# Minibinder mutations against a Paenibacillaceae JAB domain-containing protein

Target, a JAB domain-containing protein from Paenibacillaceae: MPSPTSYTAVITSEAIQKLKLLCHQELPREACGLIACRIDDSERVASAILPMNNTHPEPEHHFKFDPAEWVRTLFHLSQSRYSLTGFYHSHPSGPPFPSNEDLTHPLWSSSVSVKEPFSGAEGLQMLQMWIVSLADPATTEISVFTSSSNGMRRLVLTEISV

Starting binder: MDELEKMLDKIKEKFDEKGVDPDEVLEDVRKLFEKLRGPDYKIILQLVMKDWDDMTPEEKKEVFKVMLAYLKFLIKQKKEREEREKEEQ

The predicted pose of the binder on its target:
């Protein structure tokens, strides 16, 4: 029986509202950041949204994390007993699907390249890409993807109450 | 004796030396992260190594400072866990 968590991305209502707000606040720039769950949460429900600066020189159409900020943020997650579940970015005017550029992002490419069975349960192999579309000003559409041996897989997004 | 703390101290000394190859220091940092197995250490290393050649010397220095601080935290956390486990036996 397959695990529901391998085909589902689960997020709290508070976290998804924060994610939408943070992405809208960055317009017309692409927003980006990290998504995490509590380290002891066996359900791995996304409950923390950590915004990061988009340091790309053309931030309305691209995003780039600063490596030092990235390490600092992961350090902070560890101190707070959180575990990384994914990363997000927004498409200010595009649909919630990854571009070819998104598929070559270091976080995504690195996860796909870790294909050896020597690792146990790895967060990198299950790292989720969250894409927030702001193309429709009345709604905020979110899609979630993970990598697999056959490329990417779209996950079913489920919102829960605490 | 704290072998991990000695490894960290050697990395700090190497980082401050003039003429040291930054790639060698990064490799020493990688080895220490692997020994500590902190949360998400693999993703930290993968991100840093992917961007490393595109970084300026100032960017590399800042990344090292943060990585060293994180390693120090992980060593402290490991020692505290080991002391608690010893007292529970």
């Amino acid at each position: 029986m397959p695990s529901p968590t391998s085909y589902t991305a689960v997020i709290t209502s508070e976290a998804i509202q924060k994610l939408k707000l943070l992405c809208h606040q960055e317009l017309p720039r692409e927003a980006c950041g990290l998504i995490a769950c509590r380290i002891d949460d066996s359900e791995r429900v996304a409950s923390a949204i950590l915004p990061m600066n988009n340091t790309h020189p053309e931030p309305e159409h691209h995003f780039k994390f600063d490596p030092a900020e990235w390490v600092r943020t992961l350090f902070h997650l560890s101190q707070s007993r959180y575990s990384l579940t994914g990363f997000y970015h927004s498409h200010p005017s595009g649909p919630p699907f990854p571009s070819n550029e998104d598929l070559t992002h270091p976080l995504w490419s690195s996860s796909v390249s870790v294909k050896e069975p020597f690792s146990g349960a790895e967060g990198l192999q299950m790292l989720q890409m969250w894409i927030v579309s702001l193309a429709d000003p009345a709604t905020t559409e979110i899609s979630v993807f993970t990598s697999s041996s056959n490329g990417m897989r779209r996950l079913v997004l489920t919102e829960i109450s605490v | 004796m704290d072998e991990l703390e000695k490894m960290l101290d050697k990395i700090k000394e190497k980082f401050d030396e003039k003429g040291v190859d930054p790639d060698e220091v990064l490799e020493d940092v990688r080895k220490l992260f692997e020994k500590l197995r902190g949360p998400d250490y693999k993703i930290i290393l993968q991100l840093v190594m992917k961007d490393w050649d595109d970084m300026t010397p100032e960017e590399k220095k800042e990344v090292f400072k943060v990585m060293l601080a994180y390693l120090k935290f992980l060593i402290k956390q490991k020692k505290e866990r080991e002391e608690r486990e010893k007292e529970e036996q």

All structures here were modelled, so every effect on binding is a prediction rather than a measurement.

## The contacts around target P67 and R72

The first trial, with the starting design as the baseline, was E62->F. E62, on the binder's fourth helix, formed a salt bridge with target R72. Against the target, the mutant was a large predicted regression from the baseline. The model could no longer place the binder reliably. Phenylalanine has no charge to pair with arginine, and its bulk apparently offered nothing in exchange.

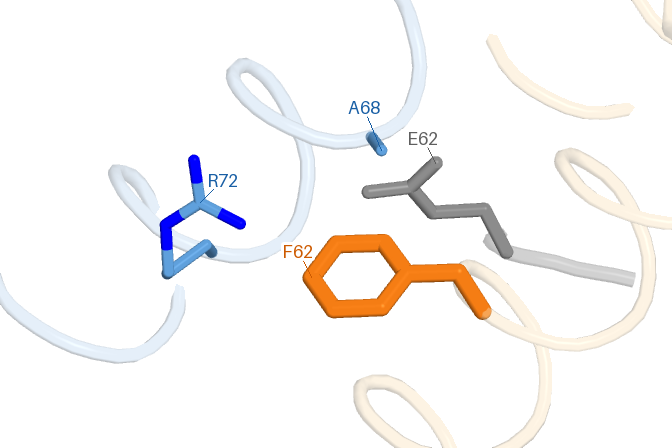
E62->F beside target A68 and R72, with the old side chain in gray, the new one in orange and target residues in blue. Throughout, dashed lines are the polar contacts of just the one model drawn; the text goes by what most predictions agree on, which may be fewer bonds.

The next trial made M55->K in the loop between the binder's third and fourth helices, where methionine rested against target P67. The mutation was predicted to hurt binding badly. No dependable complex emerged. A proline ring offers a small nonpolar surface and no partner for a charge, so lysine was probably a poor cover for it.

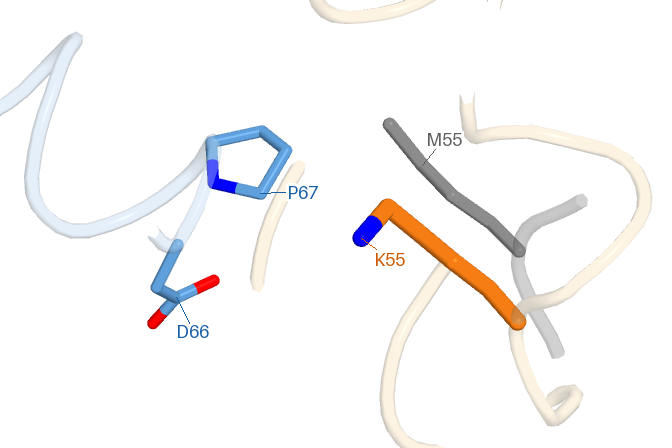
M55->K near target D66 and P67.

E62->Y put tyrosine in place of the binder glutamate that paired with target R72. Compared with the baseline, predicted binding was much weaker. The binder's placement was again uncertain. Tyrosine can form a hydrogen bond through its hydroxyl, but that seemed no substitute for the negative charge.

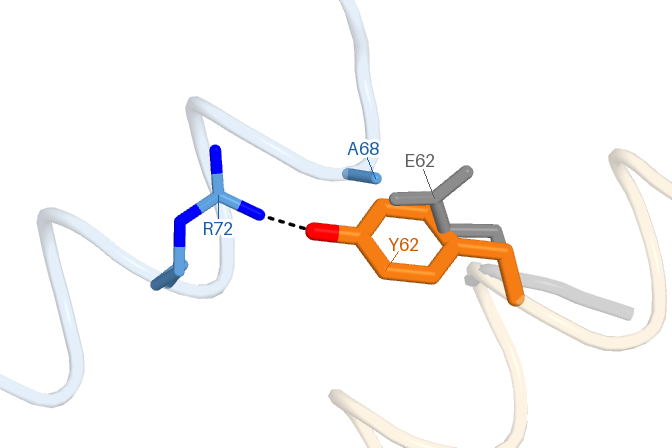
E62->Y with target A68 and R72.

V63->A shortened the neighboring residue on the fourth helix, which touched target P67 and A68. This was a large predicted step back from the baseline. The model found no convincing arrangement for the pair. Those target residues have small side chains, and alanine may have been too short to reach them as valine had.

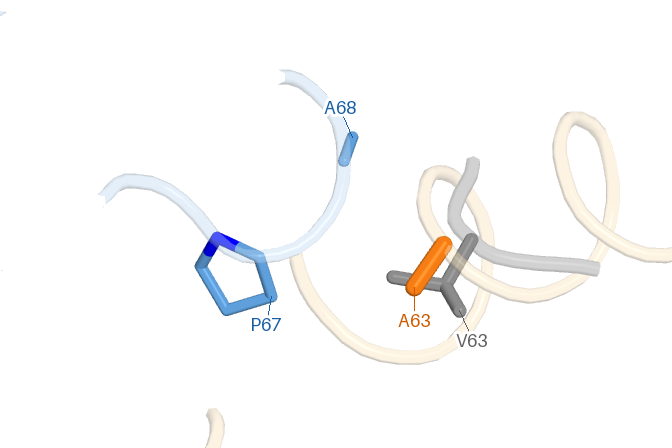
V63->A next to target P67 and A68.

## The helical face around target W70, V71 and L74

M67->Y changed a residue on the binder's fourth helix that only grazed target V71. In the prediction it hurt binding. The mutant had no well-defined position on the target. So light an original contact explains little, though a rigid ring may have fitted less easily than flexible methionine.

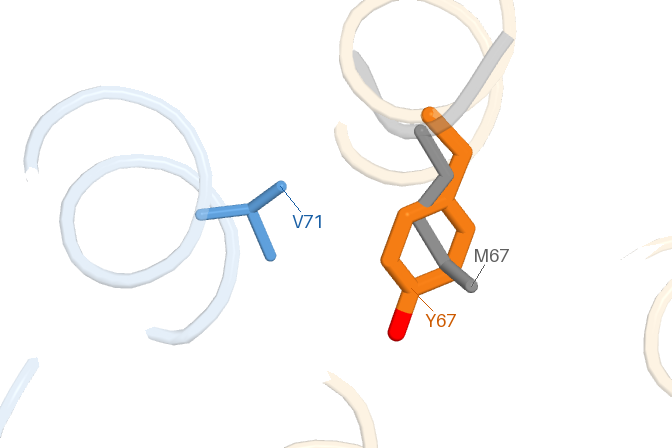
M67->Y beside target V71.

I43->D was on the binder's third helix, where isoleucine nestled against target W70, L107 and L127. Predicted binding came out weaker than the baseline's. The complex could not be modelled with confidence. Aspartate would have to shed water to enter this hydrophobic patch and would find no countercharge there, a likely reason for the loss.

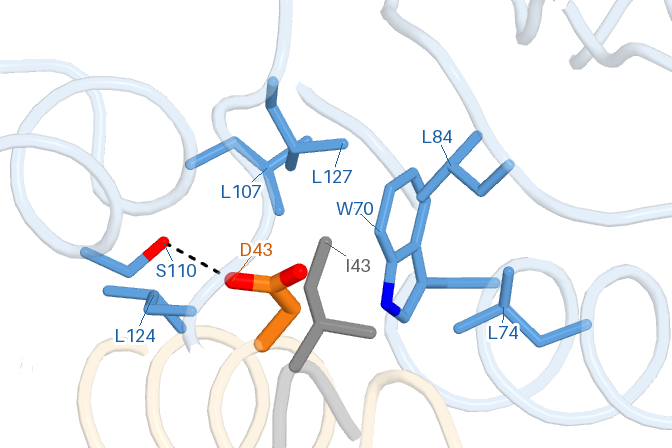
I43->D among target W70, L74, L84, L107, S110, L124 and L127.

D40->I replaced an aspartate one turn earlier on the same helix, which lay against target L74. The prediction showed essentially no change from the baseline. I40 kept the L74 contact, and binder I44 picked up target W70. A hydrophobic residue might seem the better neighbor for leucine, but the position appeared to accept either kind. The mutation was not carried forward.

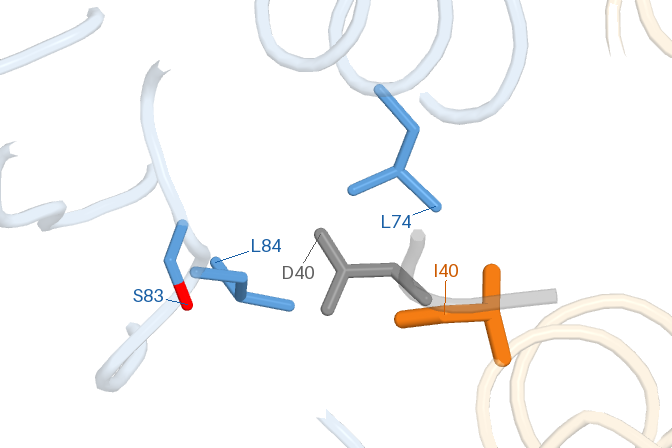
D40->I with target L74, S83 and L84.

E62->V tried a small, branched side chain at the binder's salt bridge to target R72. It was predicted to hurt binding, though less than the aromatic replacements had. Once more the binder had no reliable placement. Since small and large replacements both lost ground, the missing charge was a likelier common cause than size. The baseline was still the starting design.

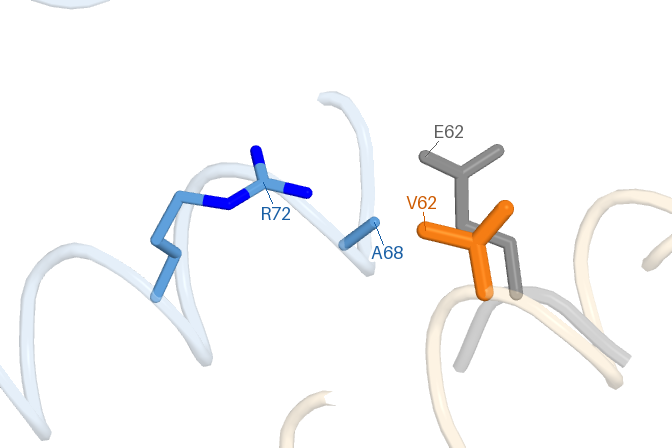
E62->V near target A68 and R72.

## The start of binder helix three and the surface around target F75

P39->L changed a proline near the start of the binder's third helix that just brushed target S78. Against the baseline, predicted binding was stronger. L39 lay against target E122, and the binder shifted on the target. Binder F33 gained a contact with target F75, binder E59 with target P67, and binder V63 with target V71. Meanwhile, binder D40 left target L74 and binder I43 left target W70.

Leucine reaches farther than proline and constrains the backbone less. The benefit may have come from the reseating of the whole binder as much as from the contact with E122. The design carrying P39->L became the baseline.

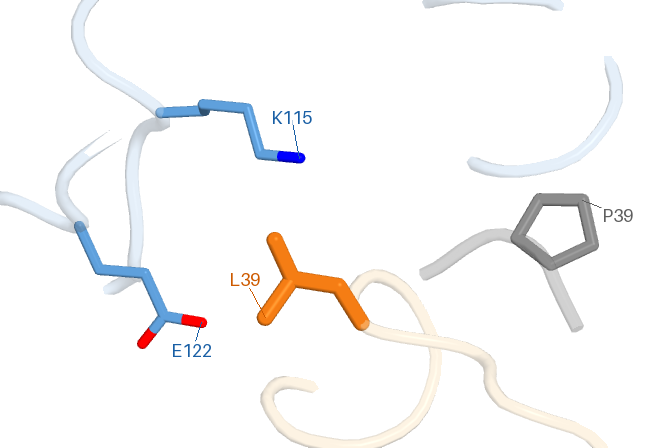
P39->L with target K115 and E122, the old binder laid onto the new pose.

M67->I was tested on this baseline, in which binder M67 sat against target F75. The result was a predicted regression. I67 made only a glancing contact with target V71, and the newly gained contacts of binder E59 with target P67 and binder V63 with target V71 disappeared. With tyrosine also disfavored earlier, the position seemed to suit methionine's long, unbranched and adaptable side chain.

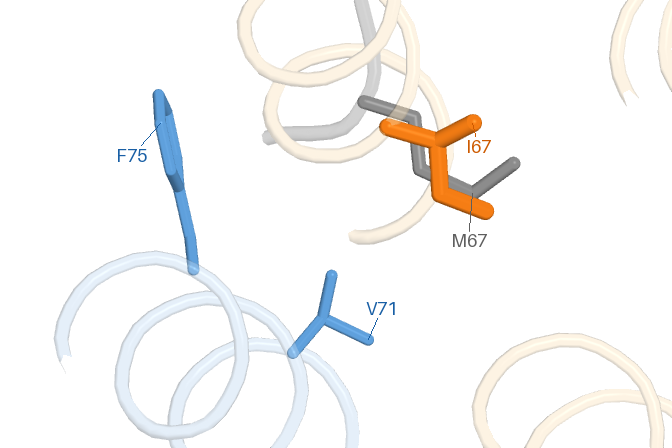
M67->I beside target V71 and F75.

L47->K altered the middle of the binder's third helix, where leucine touched target W70 and L107. The model had it hurting binding severely. K47 still lay along W70 but lost L107, and the binder moved. Binder I44 gained target V71, while binder V63 lost V71 and binder M67 lost target F75. Lysine's hydrocarbon stem can rest on a ring, but its charged tip probably could not settle into this hydrophobic patch.

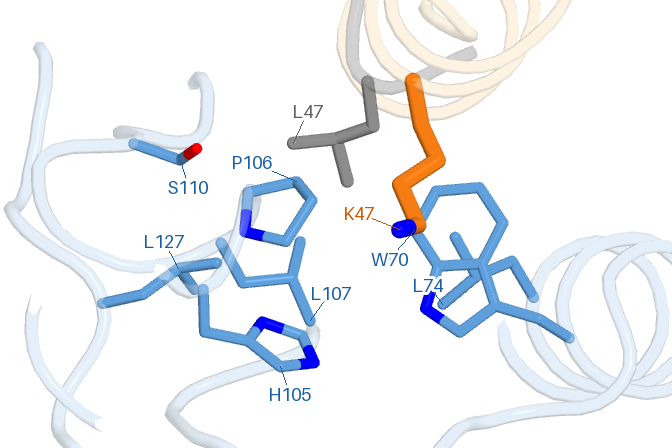
L47->K among target W70, L74, H105, P106, L107, S110 and L127.

F73->M replaced a ring farther along the binder's fourth helix that leaned on target Q79. Predicted binding was about equivalent to the baseline's. M73 kept the Q79 contact, although binder V63 lost target V71. A sizeable nonpolar side chain seemed sufficient here, aromatic or not. The baseline kept F73.

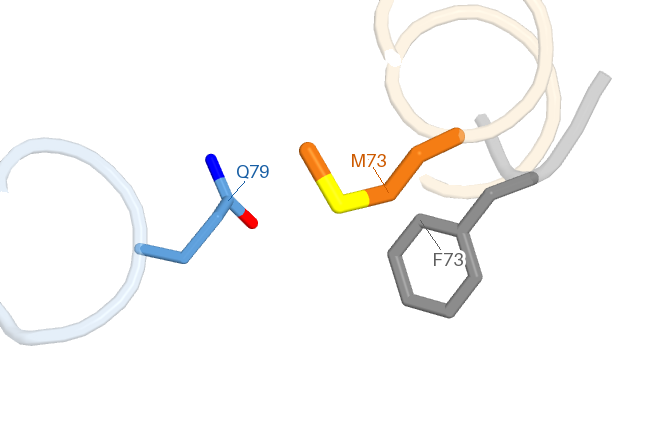
F73->M next to target Q79.

F33->L was on the binder's second helix, whose phenylalanine met target F75. The mutant was a large predicted regression from the baseline. L33 made no lasting contact with the target, and the binder shifted. Binder I44 lost target F75, binder L47 traded target L107 for P106, and binder D51 lost P106. Binder I43 regained target W70 and binder Q46 formed a hydrogen bond to target S110, evidently without making up the difference. Leucine probably lacked the reach and flat face that had let phenylalanine hold F75.

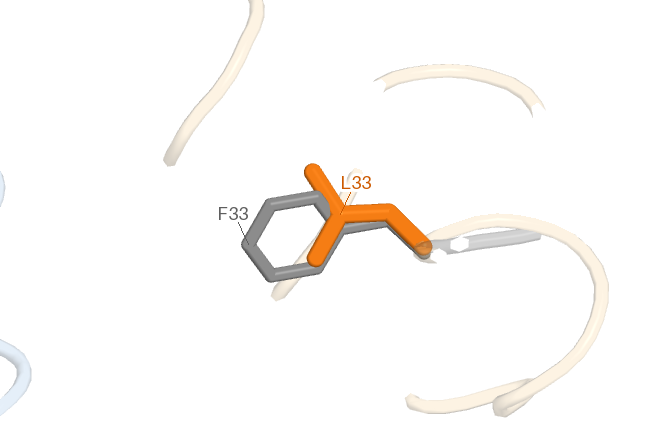
F33->L, with the old binder laid onto the new pose and no target residue close enough to draw.

## The target loop from P106 to S110

K50->D reversed a charge on the binder's third helix. Lysine touched target P106 and made hydrogen bonds to target S110 and to the backbone of target W108 and S109. The mutation was predicted to leave binding about where it was. D50 kept only the P106 contact, and the binder adopted a different pose. The contacts do not explain why losing those hydrogen bonds cost so little, though the new pose may have compensated. K50 stayed in the baseline.

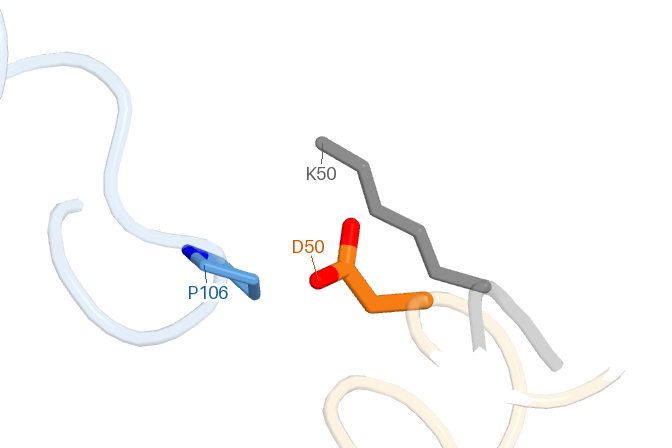
K50->D beside target P106, the old binder laid onto the new pose.

## The target helix from V71 to Q79

I44->Y enlarged a residue on the binder's third helix that fitted against target L74 and F75. Relative to the baseline, predicted binding was far weaker. Y44 touched target V71 and L74 instead, and the binder shifted. Binder F33 and V66 both lost target F75, and binder E59 lost its salt bridge with target K64. In return, binder I43 reached target L127, and binder E62 touched target A68 and paired with R72. The larger ring likely pried apart the cluster around F75, a loss the new contacts could not offset.

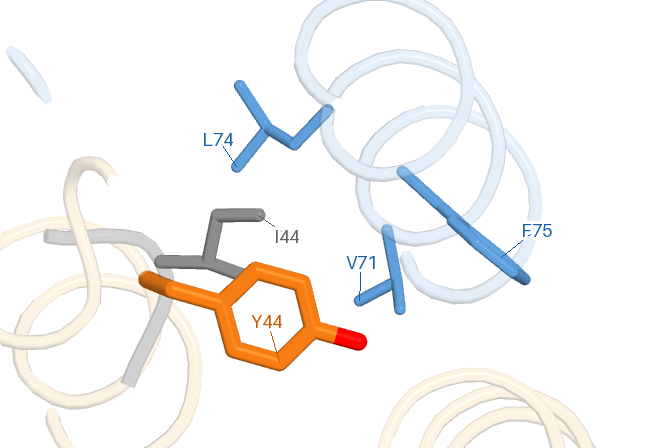
I44->Y with target V71, L74 and F75.

Y70->F removed the hydroxyl from a ring on the binder's fourth helix that lay against target F75 and Q79. This was a predicted improvement on the baseline. F70 kept the same partners, so the contacts alone did not account for the gain. Plausibly the ring did the useful work, while the hydroxyl carried a cost for being partly shielded from water. Y70->F joined P39->L in the baseline.

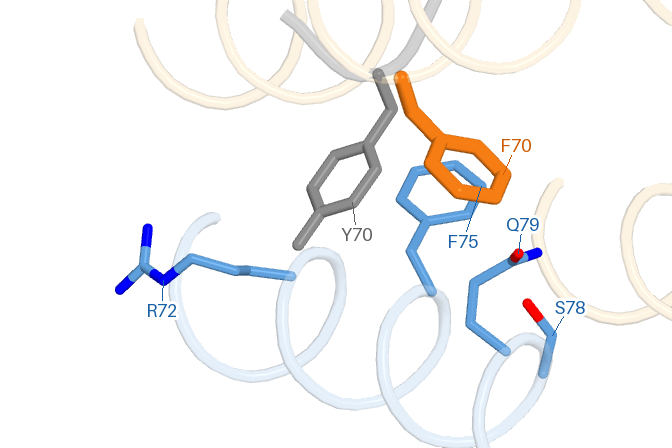
Y70->F near target R72, F75, S78 and Q79.

## Binder helix one and the loop facing target P67

E13->A changed a residue on the binder's first helix that had no consistent contact with the target. It made no appreciable difference to predicted binding. A13 also stayed clear of the target, and both residues sit comfortably in a helix, which probably explains the indifference. The mutation was not kept.

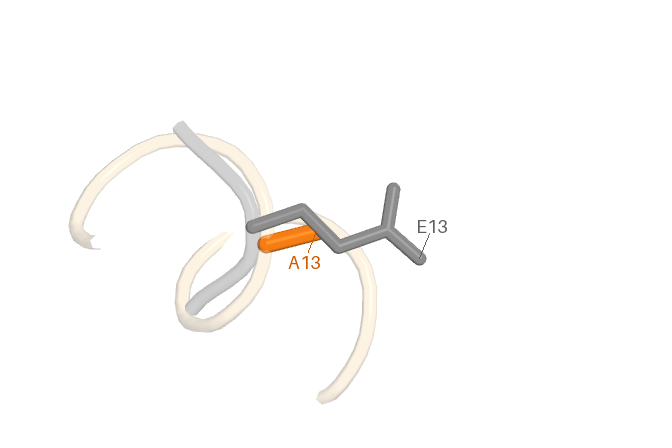
E13->A, with no target residue near enough to be shown.

M55->Y put a ring in place of the binder's loop methionine, which still rested on target P67. Predicted binding was weaker than the baseline's. Y55 remained in contact with P67, so no lost partner explained the drop. Together with the earlier lysine result, it suggested that this spot suited a flexible side chain without a charged or hydroxyl-bearing tip. M55 was retained.

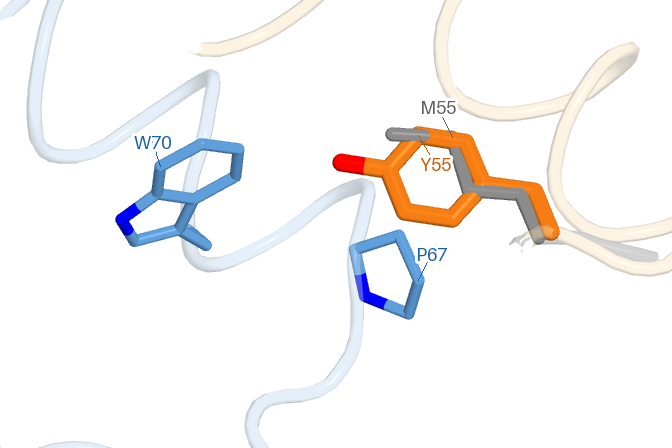
M55->Y beside target P67 and W70.

## What this target wants from a binder

The best design carried P39->L and Y70->F, and was predicted to bind far better than the starting design.

Final binder: MDELEKMLDKIKEKFDEKGVDPDEVLEDVRKLFEKLRGLDYKIILQLVMKDWDDMTPEEKKEVFKVMLAFLKFLIKQKKEREEREKEEQ

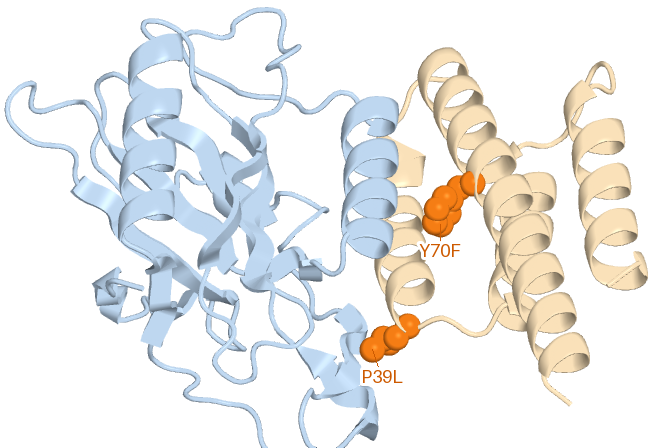
The whole final complex, with the target in pale blue, the binder in pale orange and the side chains that differ from the start as orange spheres.

The predictions favored a mainly hydrophobic interface along the target helix running from P67 to Q79. In the final model, which was confident, target F75 was surrounded by binder F33, I44, V66, M67 and F70. The preferred side chains there were phenylalanine at 33, compact isoleucine at 44, flexible methionine at 67 and a ring without a hydroxyl at 70. Shape mattered as well as hydrophobicity, since even leucine at 33 and isoleucine at 67 weakened predicted binding.

Beside that cluster, binder L47 covered target W70, L107 and L127, and binder I43 ended up against target V112. Both positions were better off aliphatic than with the charged residues tried. Around target P67, the predictions favored methionine at binder 55 and valine over alanine at binder 63. Leucine was preferred to proline at binder 39, where it reached target E122 and came with a shifted pose.

Polar contacts were less clear-cut. Binder E62 resisted every replacement in the starting design, yet its salt bridge to target R72 was absent from the final interface. There, binder E59 paired with target K64, a contact never tested by mutating E59. Binder positions 13, 40, 50 and 73 each tolerated the substitution tried.

The predictions argued against putting charges into the hydrophobic patches, adding tyrosine at binder 44, 55 or 67, and shrinking binder 33 or 63. Above all, they favored keeping the close fit around target F75 and over target W70 and L107.